# Side-chain replacements in a minibinder against FliJ

The target is the flagellar export protein FliJ from Parvularculaceae.

Target sequence: MATPTEQLKELKKIAQIRFDKERHQLTAINEEIARLDQERKALKKQIKDISSGEQASPASLMNAYAYLDALTRKAELLDAERHEAYERTQAQREKIKTALASKIRVDGMDEA

Starting binder sequence: HPILDRIARWIAYLRRARRAAAGAYRHLRRTGDPGSPHVRTSLIELEVVIEVLDEGIASLQRRYRREARAAS

Here is the predicted structure of the unmutated complex.
Amino acid sequence: MATPTEQLKELKKIAQIRFDKERHQLTAINEEIARLDQERKALKKQIKDISSGEQASPASLMNAYAYLDALTRKAELLDAERHEAYERTQAQREKIKTALASKIRVDGMDEA
Amino acid sequence: HPILDRIARWIAYLRRARRAAAGAYRHLRRTGDPGSPHVRTSLIELEVVIEVLDEGIASLQRRYRREARAAS
């Protein structure tokens, strides 16, 4: 059976591991958001470049419009994916808060 | 007043930690790359630290008032 000192040491270790795990998961979500932001930025530039171009014929205009419509729909899908990822950061924020509160309580046992 | 003194010291400790976290948050906001996932994570972590400390301080202040009333 572990002594009280050894039990407290284990509690501190567990609390730190839990906190590190939740923080690592948040970083992974933020990496996904960064990739989506890069894709969204590139796509918005492509849309702007096409929108500012001149069209020589009705057929060329229709082709450009169809392509622009497809790109716009993709941009909307990327926006939705980013929003979903952002919602996951909010959920992960709550997990980090719980883990941090536990860690602070365990650390405070040395002060008591 | 040993119980009250202990609560007061704990509040002071949490306030010092809050000041450090707030300073780190402001520094990182000013200097960090907003596109970096690690900077984003650290900013969220610091926001959470400040929030938990504020809640802990408030809870300890309520406990201090209860213990002070019980001691009078």

Nothing here is measured: all structures and effects on binding are computed predictions.

## Trial 1: G35M and P37H

Taken together, G35M and P37H appear to disfavor predicted binding relative to the starting baseline. The binder's loop residue G35 grazes target A34, while methionine finds no lasting partner. In helix 2, P37 rests against target N30, E31 and A34; histidine gives up A34. Binder R40 also loses target N30 and D37, and binder T41 its hydrogen bond to target T27, suggesting a disturbance that spreads along the helix.

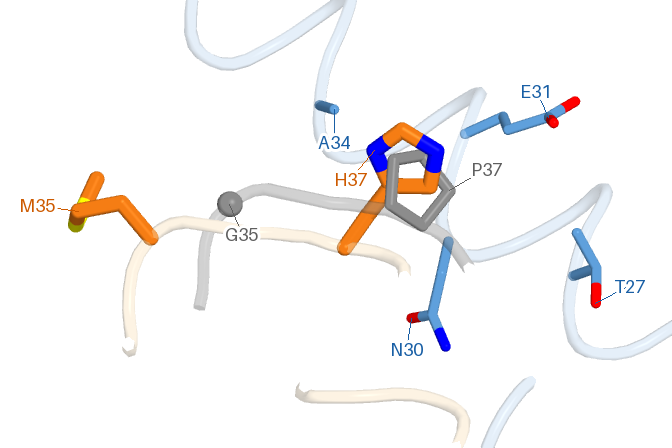
P37H and G35M near target T27, N30, E31 and A34, with old side chains gray, new ones orange and target residues blue. Throughout, dashed lines are the polar contacts of just the one model drawn; the discussion ignores those that don't recur across predictions.

## Trial 2: R40H

The R40H variant is expected to bind more weakly than the baseline. Binder R40, in helix 2, lies against target N30 and forms a salt bridge with D37, though it also sits near the target's positive R82. The shorter histidine only brushes N30, so it may surrender arginine's contacts without supplying a useful substitute.

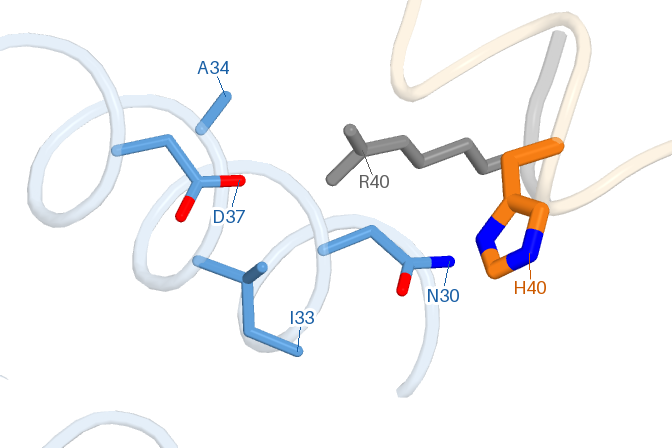
R40H beside target N30, I33, A34 and D37.

## Trial 3: T41L

If T41L is applied, predicted binding falls sharply. Binder T41, in helix 2, nestles among target R23, L26 and T27 and hydrogen-bonds to T27 and N30. The variant cannot be placed reliably on FliJ. Leucine is larger and has no hydroxyl, which probably makes it a poor match for this partly polar site.

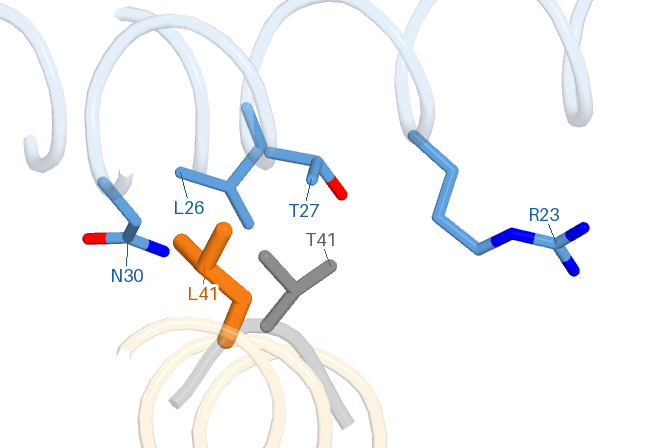
T41L overlaid on the baseline pose, with target R23, L26, T27 and N30.

## Trial 4: V49A

Taken on its own, V49A appears to favor binding in the model. In binder helix 2, V49 leans on target L100, which alanine hardly reaches. Reduced contact does not itself explain the gain, although a smaller side chain may ease crowding, and alanine generally suits a helix better than valine. V49A enters the baseline.

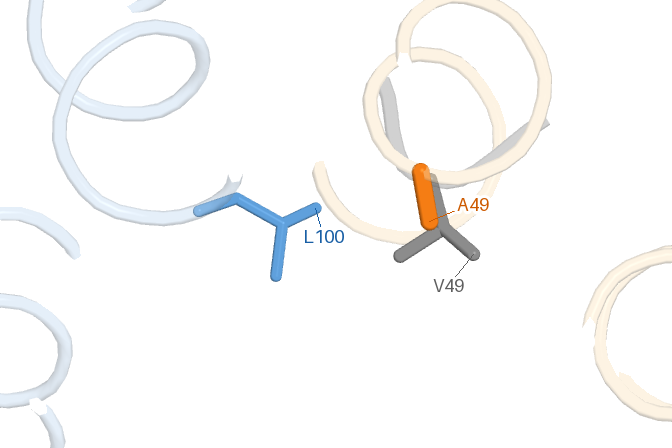
V49A next to target L100.

## Trial 5: R40T

The R40T variant is predicted to bind about as well as the baseline. Binder position 40 loses its salt bridge to target D37 but also escapes the like charge of target R82. Threonine settles against target N30, and binder S42 gains a hydrogen bond to target R23. These changes may cancel, so the salt bridge seems replaceable. The baseline keeps R40.

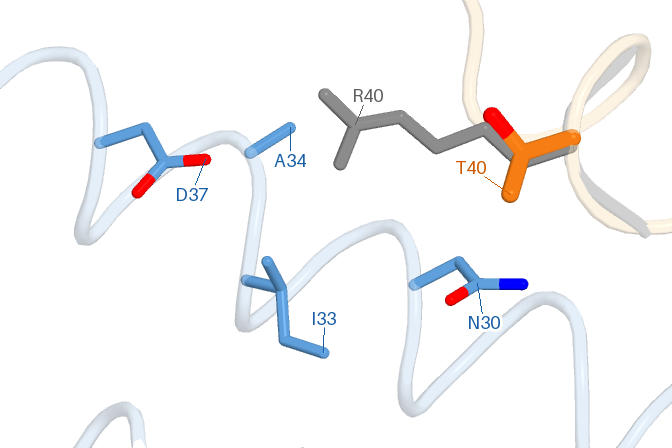
R40T beside target N30, I33, A34 and D37.

## Trial 6: P37Q and I44Q

If P37Q and I44Q are applied, computed binding drops steeply. Binder position 37 moves from target N30 and E31 to A34. Further along helix 2, I44 trades packing against target L26 and R93 for a glutamine hydrogen bond to N30. Binder R40 parts from target D37 and R82, and binder T41 loses its hydrogen bond to target T27. Lost nonpolar packing is a plausible cost, but neither replacement is tested alone.

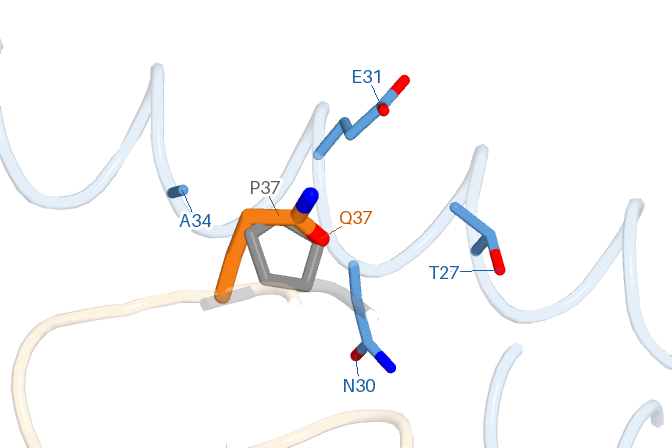
P37Q with target T27, N30, E31 and A34.

## Trial 7: H38R and L53A

As a pair, H38R and L53A appear to favor predicted binding. Both loosen contacts from binder helix 2: H38 rests on target T27, which arginine only skims, and L53 meets target I104, whereas alanine has no stable partner. Elsewhere, binder W10 gains packing against target R105, binder Y13 a hydrogen bond to the backbone of target I104, and binder V48 contact with target L100. The binder may be seating better, though the credit cannot be divided. Both replacements join V49A in the baseline.

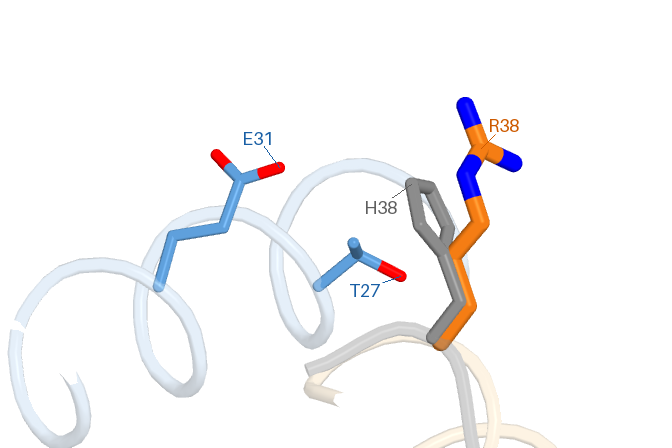
H38R near target T27 and E31.

## Trial 8: E55R

The E55R variant is expected to bind far more weakly than the baseline. Binder E55, in helix 2, forms a salt bridge with target K97. No dependable complex emerges with arginine, presumably because an attraction has become a repulsion between positive charges.

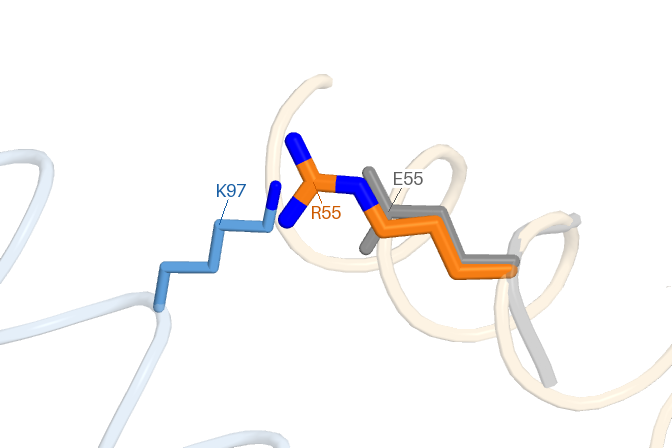
E55R overlaid on the baseline pose, with target K97.

## Trial 9: R9M and A49M

If R9M and A49M are applied, modelled binding goes down substantially. In binder helix 1, position 9 switches from target A112 to E111, while M49 restores packing against target L100. Binder W10 loses target R105 and A112, and binder Y13 loses its hydrogen bond to target I104. Bulk at position 49 may hinder the seating of helix 1, which would agree with V49A, but R9M could also contribute.

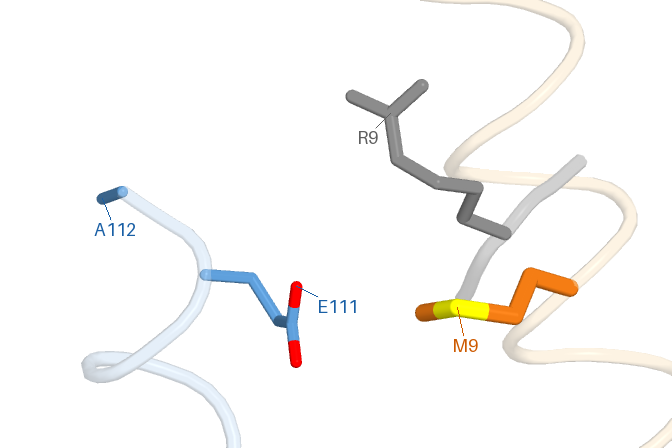
R9M beside target E111 and A112.

## Trial 10: R6M and Y13R

Taken together, R6M and Y13R appear to strongly disfavor predicted binding. In binder helix 1, R6M removes a faint contact with target A112. Binder Y13 hydrogen-bonds to the target backbone at I104 and G108 and lies against G108 and E111; arginine keeps only E111, adding a salt bridge to it. The binder shifts, its W10 leaves target R105 and A112, and its R16 loses a salt bridge to target E111. The new charge pair thus seems merely to displace an existing one.

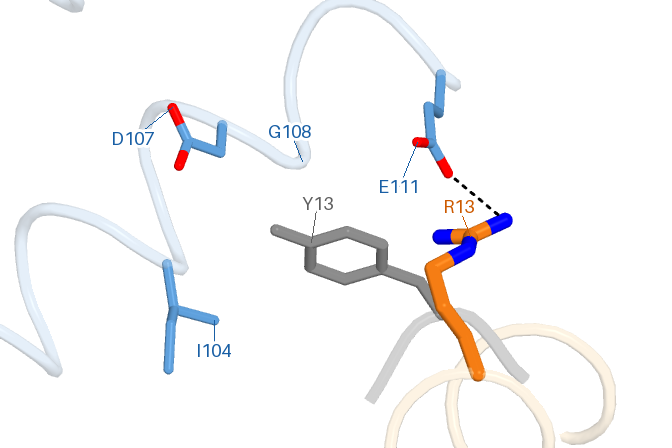
Y13R with target I104, D107, G108 and E111.

## Trial 11: E45K and E51S

The variant with E45K and E51S is predicted to bind much more weakly than the baseline. In binder helix 2, E45 rests against target F19, and E51 forms salt bridges with target R93 and K97. The variant's placement is uncertain. Removing acids and adding lysine probably suits this basic surface poorly, though either replacement could dominate.

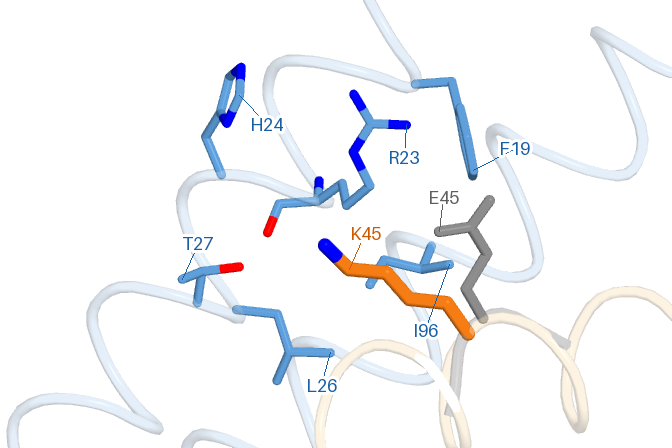
E45K overlaid on the baseline pose, with target residues including F19, R23, L26 and I96.

## Trial 12: V48Y

If V48Y is applied, binding is expected to fall markedly. Binder V48, midway along helix 2, fits among target R93, I96, K97 and L100. With tyrosine the model finds no convincing arrangement, suggesting that the ring is too large for the space valine fills.

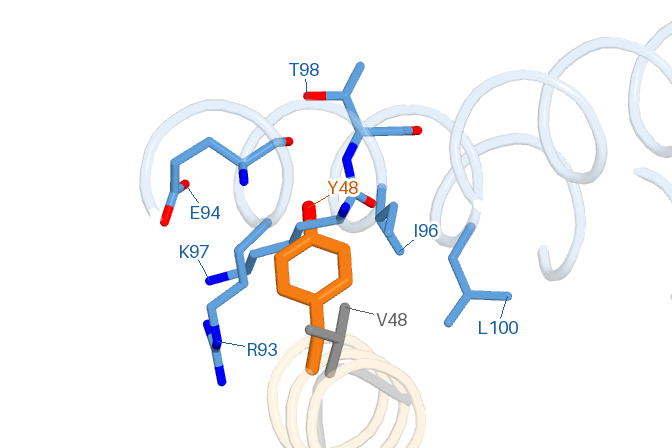
V48Y overlaid on the baseline pose, with target residues including R93, I96, K97 and L100.

## Trial 13: W10L

Taken on its own, W10L appears to heavily disfavor computed binding. Binder W10, in helix 1, spreads across target R105, G108, M109 and A112. The leucine variant has no well-defined position on FliJ. A broad, flat ring can cover the surface that a glycine leaves open, and leucine likely cannot span it.

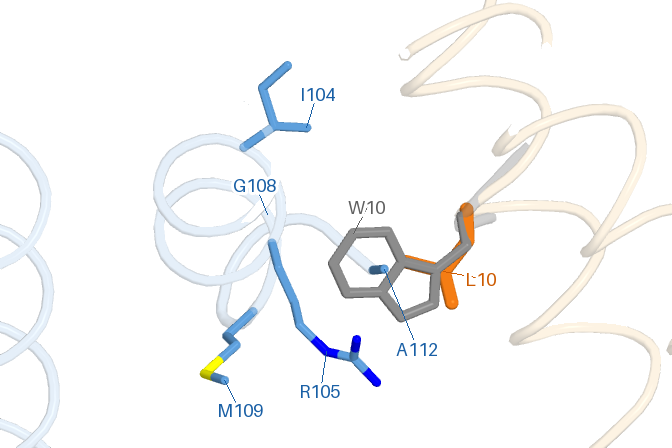
W10L overlaid on the baseline pose, with target I104, R105, G108, M109 and A112.

## Trial 14: Y13E and R40K

The variant with Y13E and R40K is expected to bind far more weakly than the baseline. Y13E removes the binder tyrosine that bonds to the target backbone and covers G108 and E111, and puts an acid near that target glutamate. R40K preserves the binder's positive charge near target R82. Y13E is chemically the likelier cause, but the variant gives no trustworthy structure, and the effects are not separated.

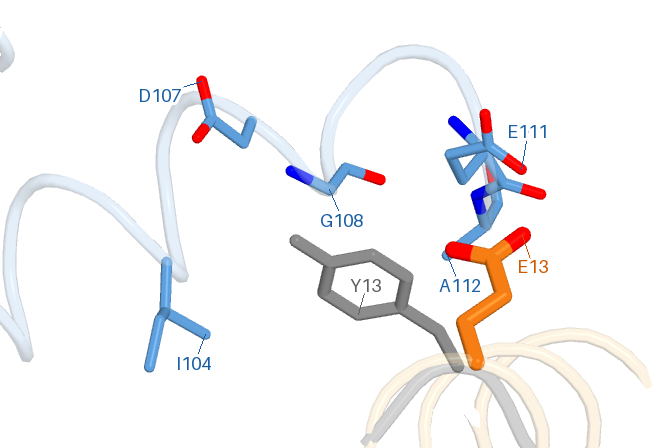
Y13E overlaid on the baseline pose, with target I104, D107, G108, E111 and A112.

## Trial 15: V52E

If V52E is applied, predicted binding declines sharply. Binder V52, in helix 2, sits against target K97, A101 and I104, and the variant cannot be positioned with confidence. Burying a carboxylate on this largely nonpolar patch probably costs more than the nearby lysine could repay.

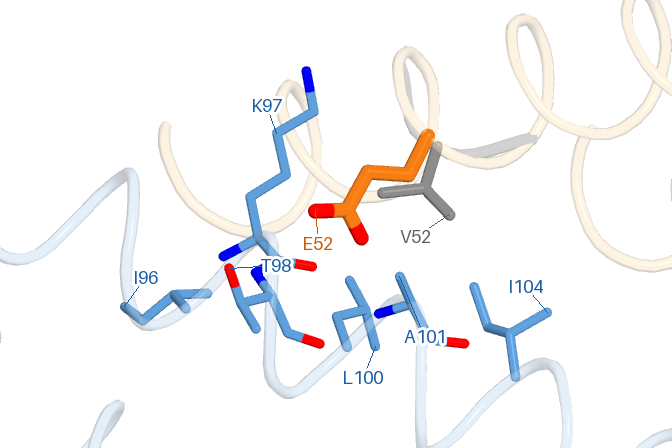
V52E overlaid on the baseline pose, with target residues including K97, L100, A101 and I104.

## Trial 16: I44W

By itself, I44W appears to strongly disfavor binding in the model. Binder I44 lies against target L26 and R93, and tryptophan yields no reliable bound structure. Both side chains are hydrophobic, so size or shape is the likely problem.

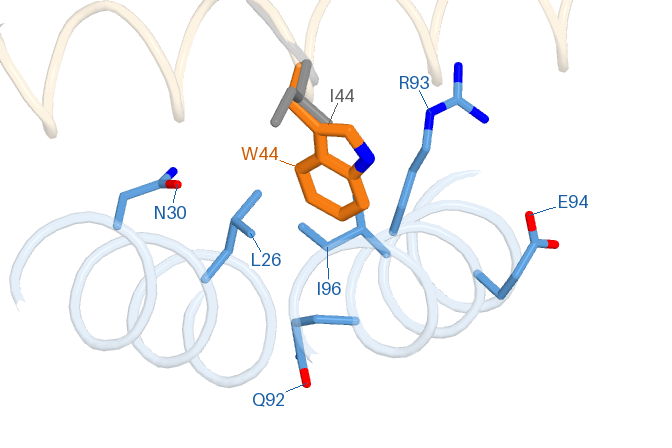
I44W overlaid on the baseline pose, with target residues including L26, N30, R93 and I96.

## Trial 17: E45V and V52I

The variant with E45V and V52I is predicted to bind more strongly than the baseline. Binder V45 keeps target F19 and adds R23, while binder I52 keeps target K97, A101 and I104 and also reaches L100. Binder Y13 gains packing against target D107, as does binder E51 against target K97. In exchange, target R93 loses its contact with binder I44 and its salt bridge with binder E47, and binder V48 leaves target I96. Better nonpolar packing may outweigh these losses, though neither replacement can be credited alone. Both are carried forward.

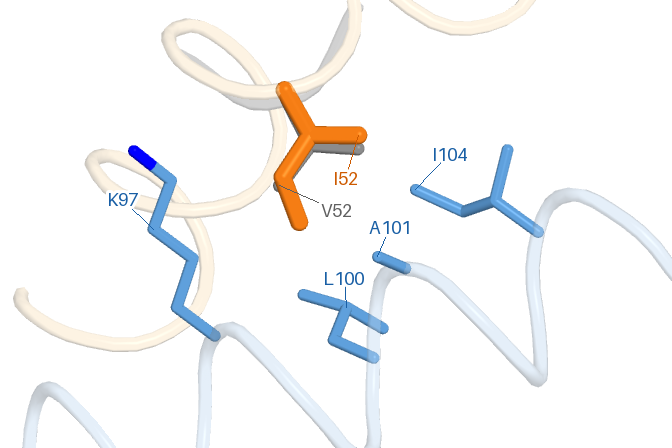
V52I among target K97, L100, A101 and I104.

## The resulting design

The best design overall carries H38R, E45V, V49A, V52I and L53A. It ranks far above the start in predicted binding, and its interface is modelled with confidence.

Final binder sequence: HPILDRIARWIAYLRRARRAAAGAYRHLRRTGDPGSPRVRTSLIVLEVAIEIADEGIASLQRRYRREARAAS

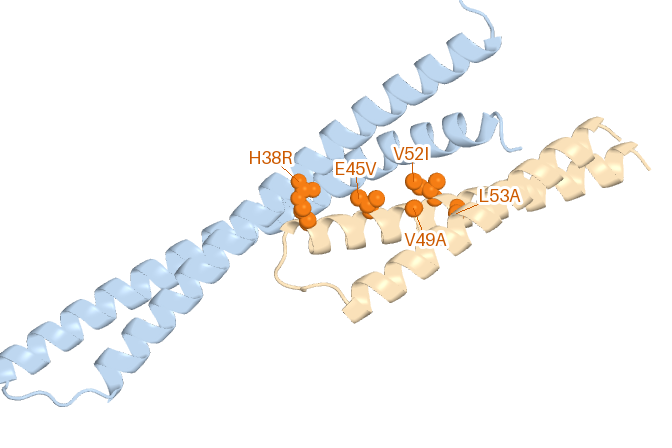
The whole final complex, with the target pale blue, the binder pale orange and side chains that differ from the start as orange spheres.

## What FliJ wants from a binder

On binder helix 1, the predictions favor aromatic residues facing the target's C-terminal end. W10 provides a broad ring over target R105, G108, M109 and A112. Binder Y13, varied only alongside other replacements, adds packing and hydrogen bonds to the target backbone.

Along binder helix 2, they favor a small polar T41 for hydrogen bonding to target T27 and N30, followed by moderately sized aliphatic residues: I44, V45, V48 and I52. These cover target F19, L26, L100 and I104. Alanine is preferred at binder position 49 and, in company with H38R, at 53, so more contact at a single position is not always better. The binder's acidic E51 and E55 complement target R93 and K97. Binder position 40 is more permissive, accepting arginine or threonine, though histidine fares worse.

The predictions argue against giving the binder large rings at 44 or 48, leucine at 10 or 41, an acid at 52 or a positive charge at 55. Paired replacements also suggest caution about removing P37, Y13 or E51, or adding bulk at 49.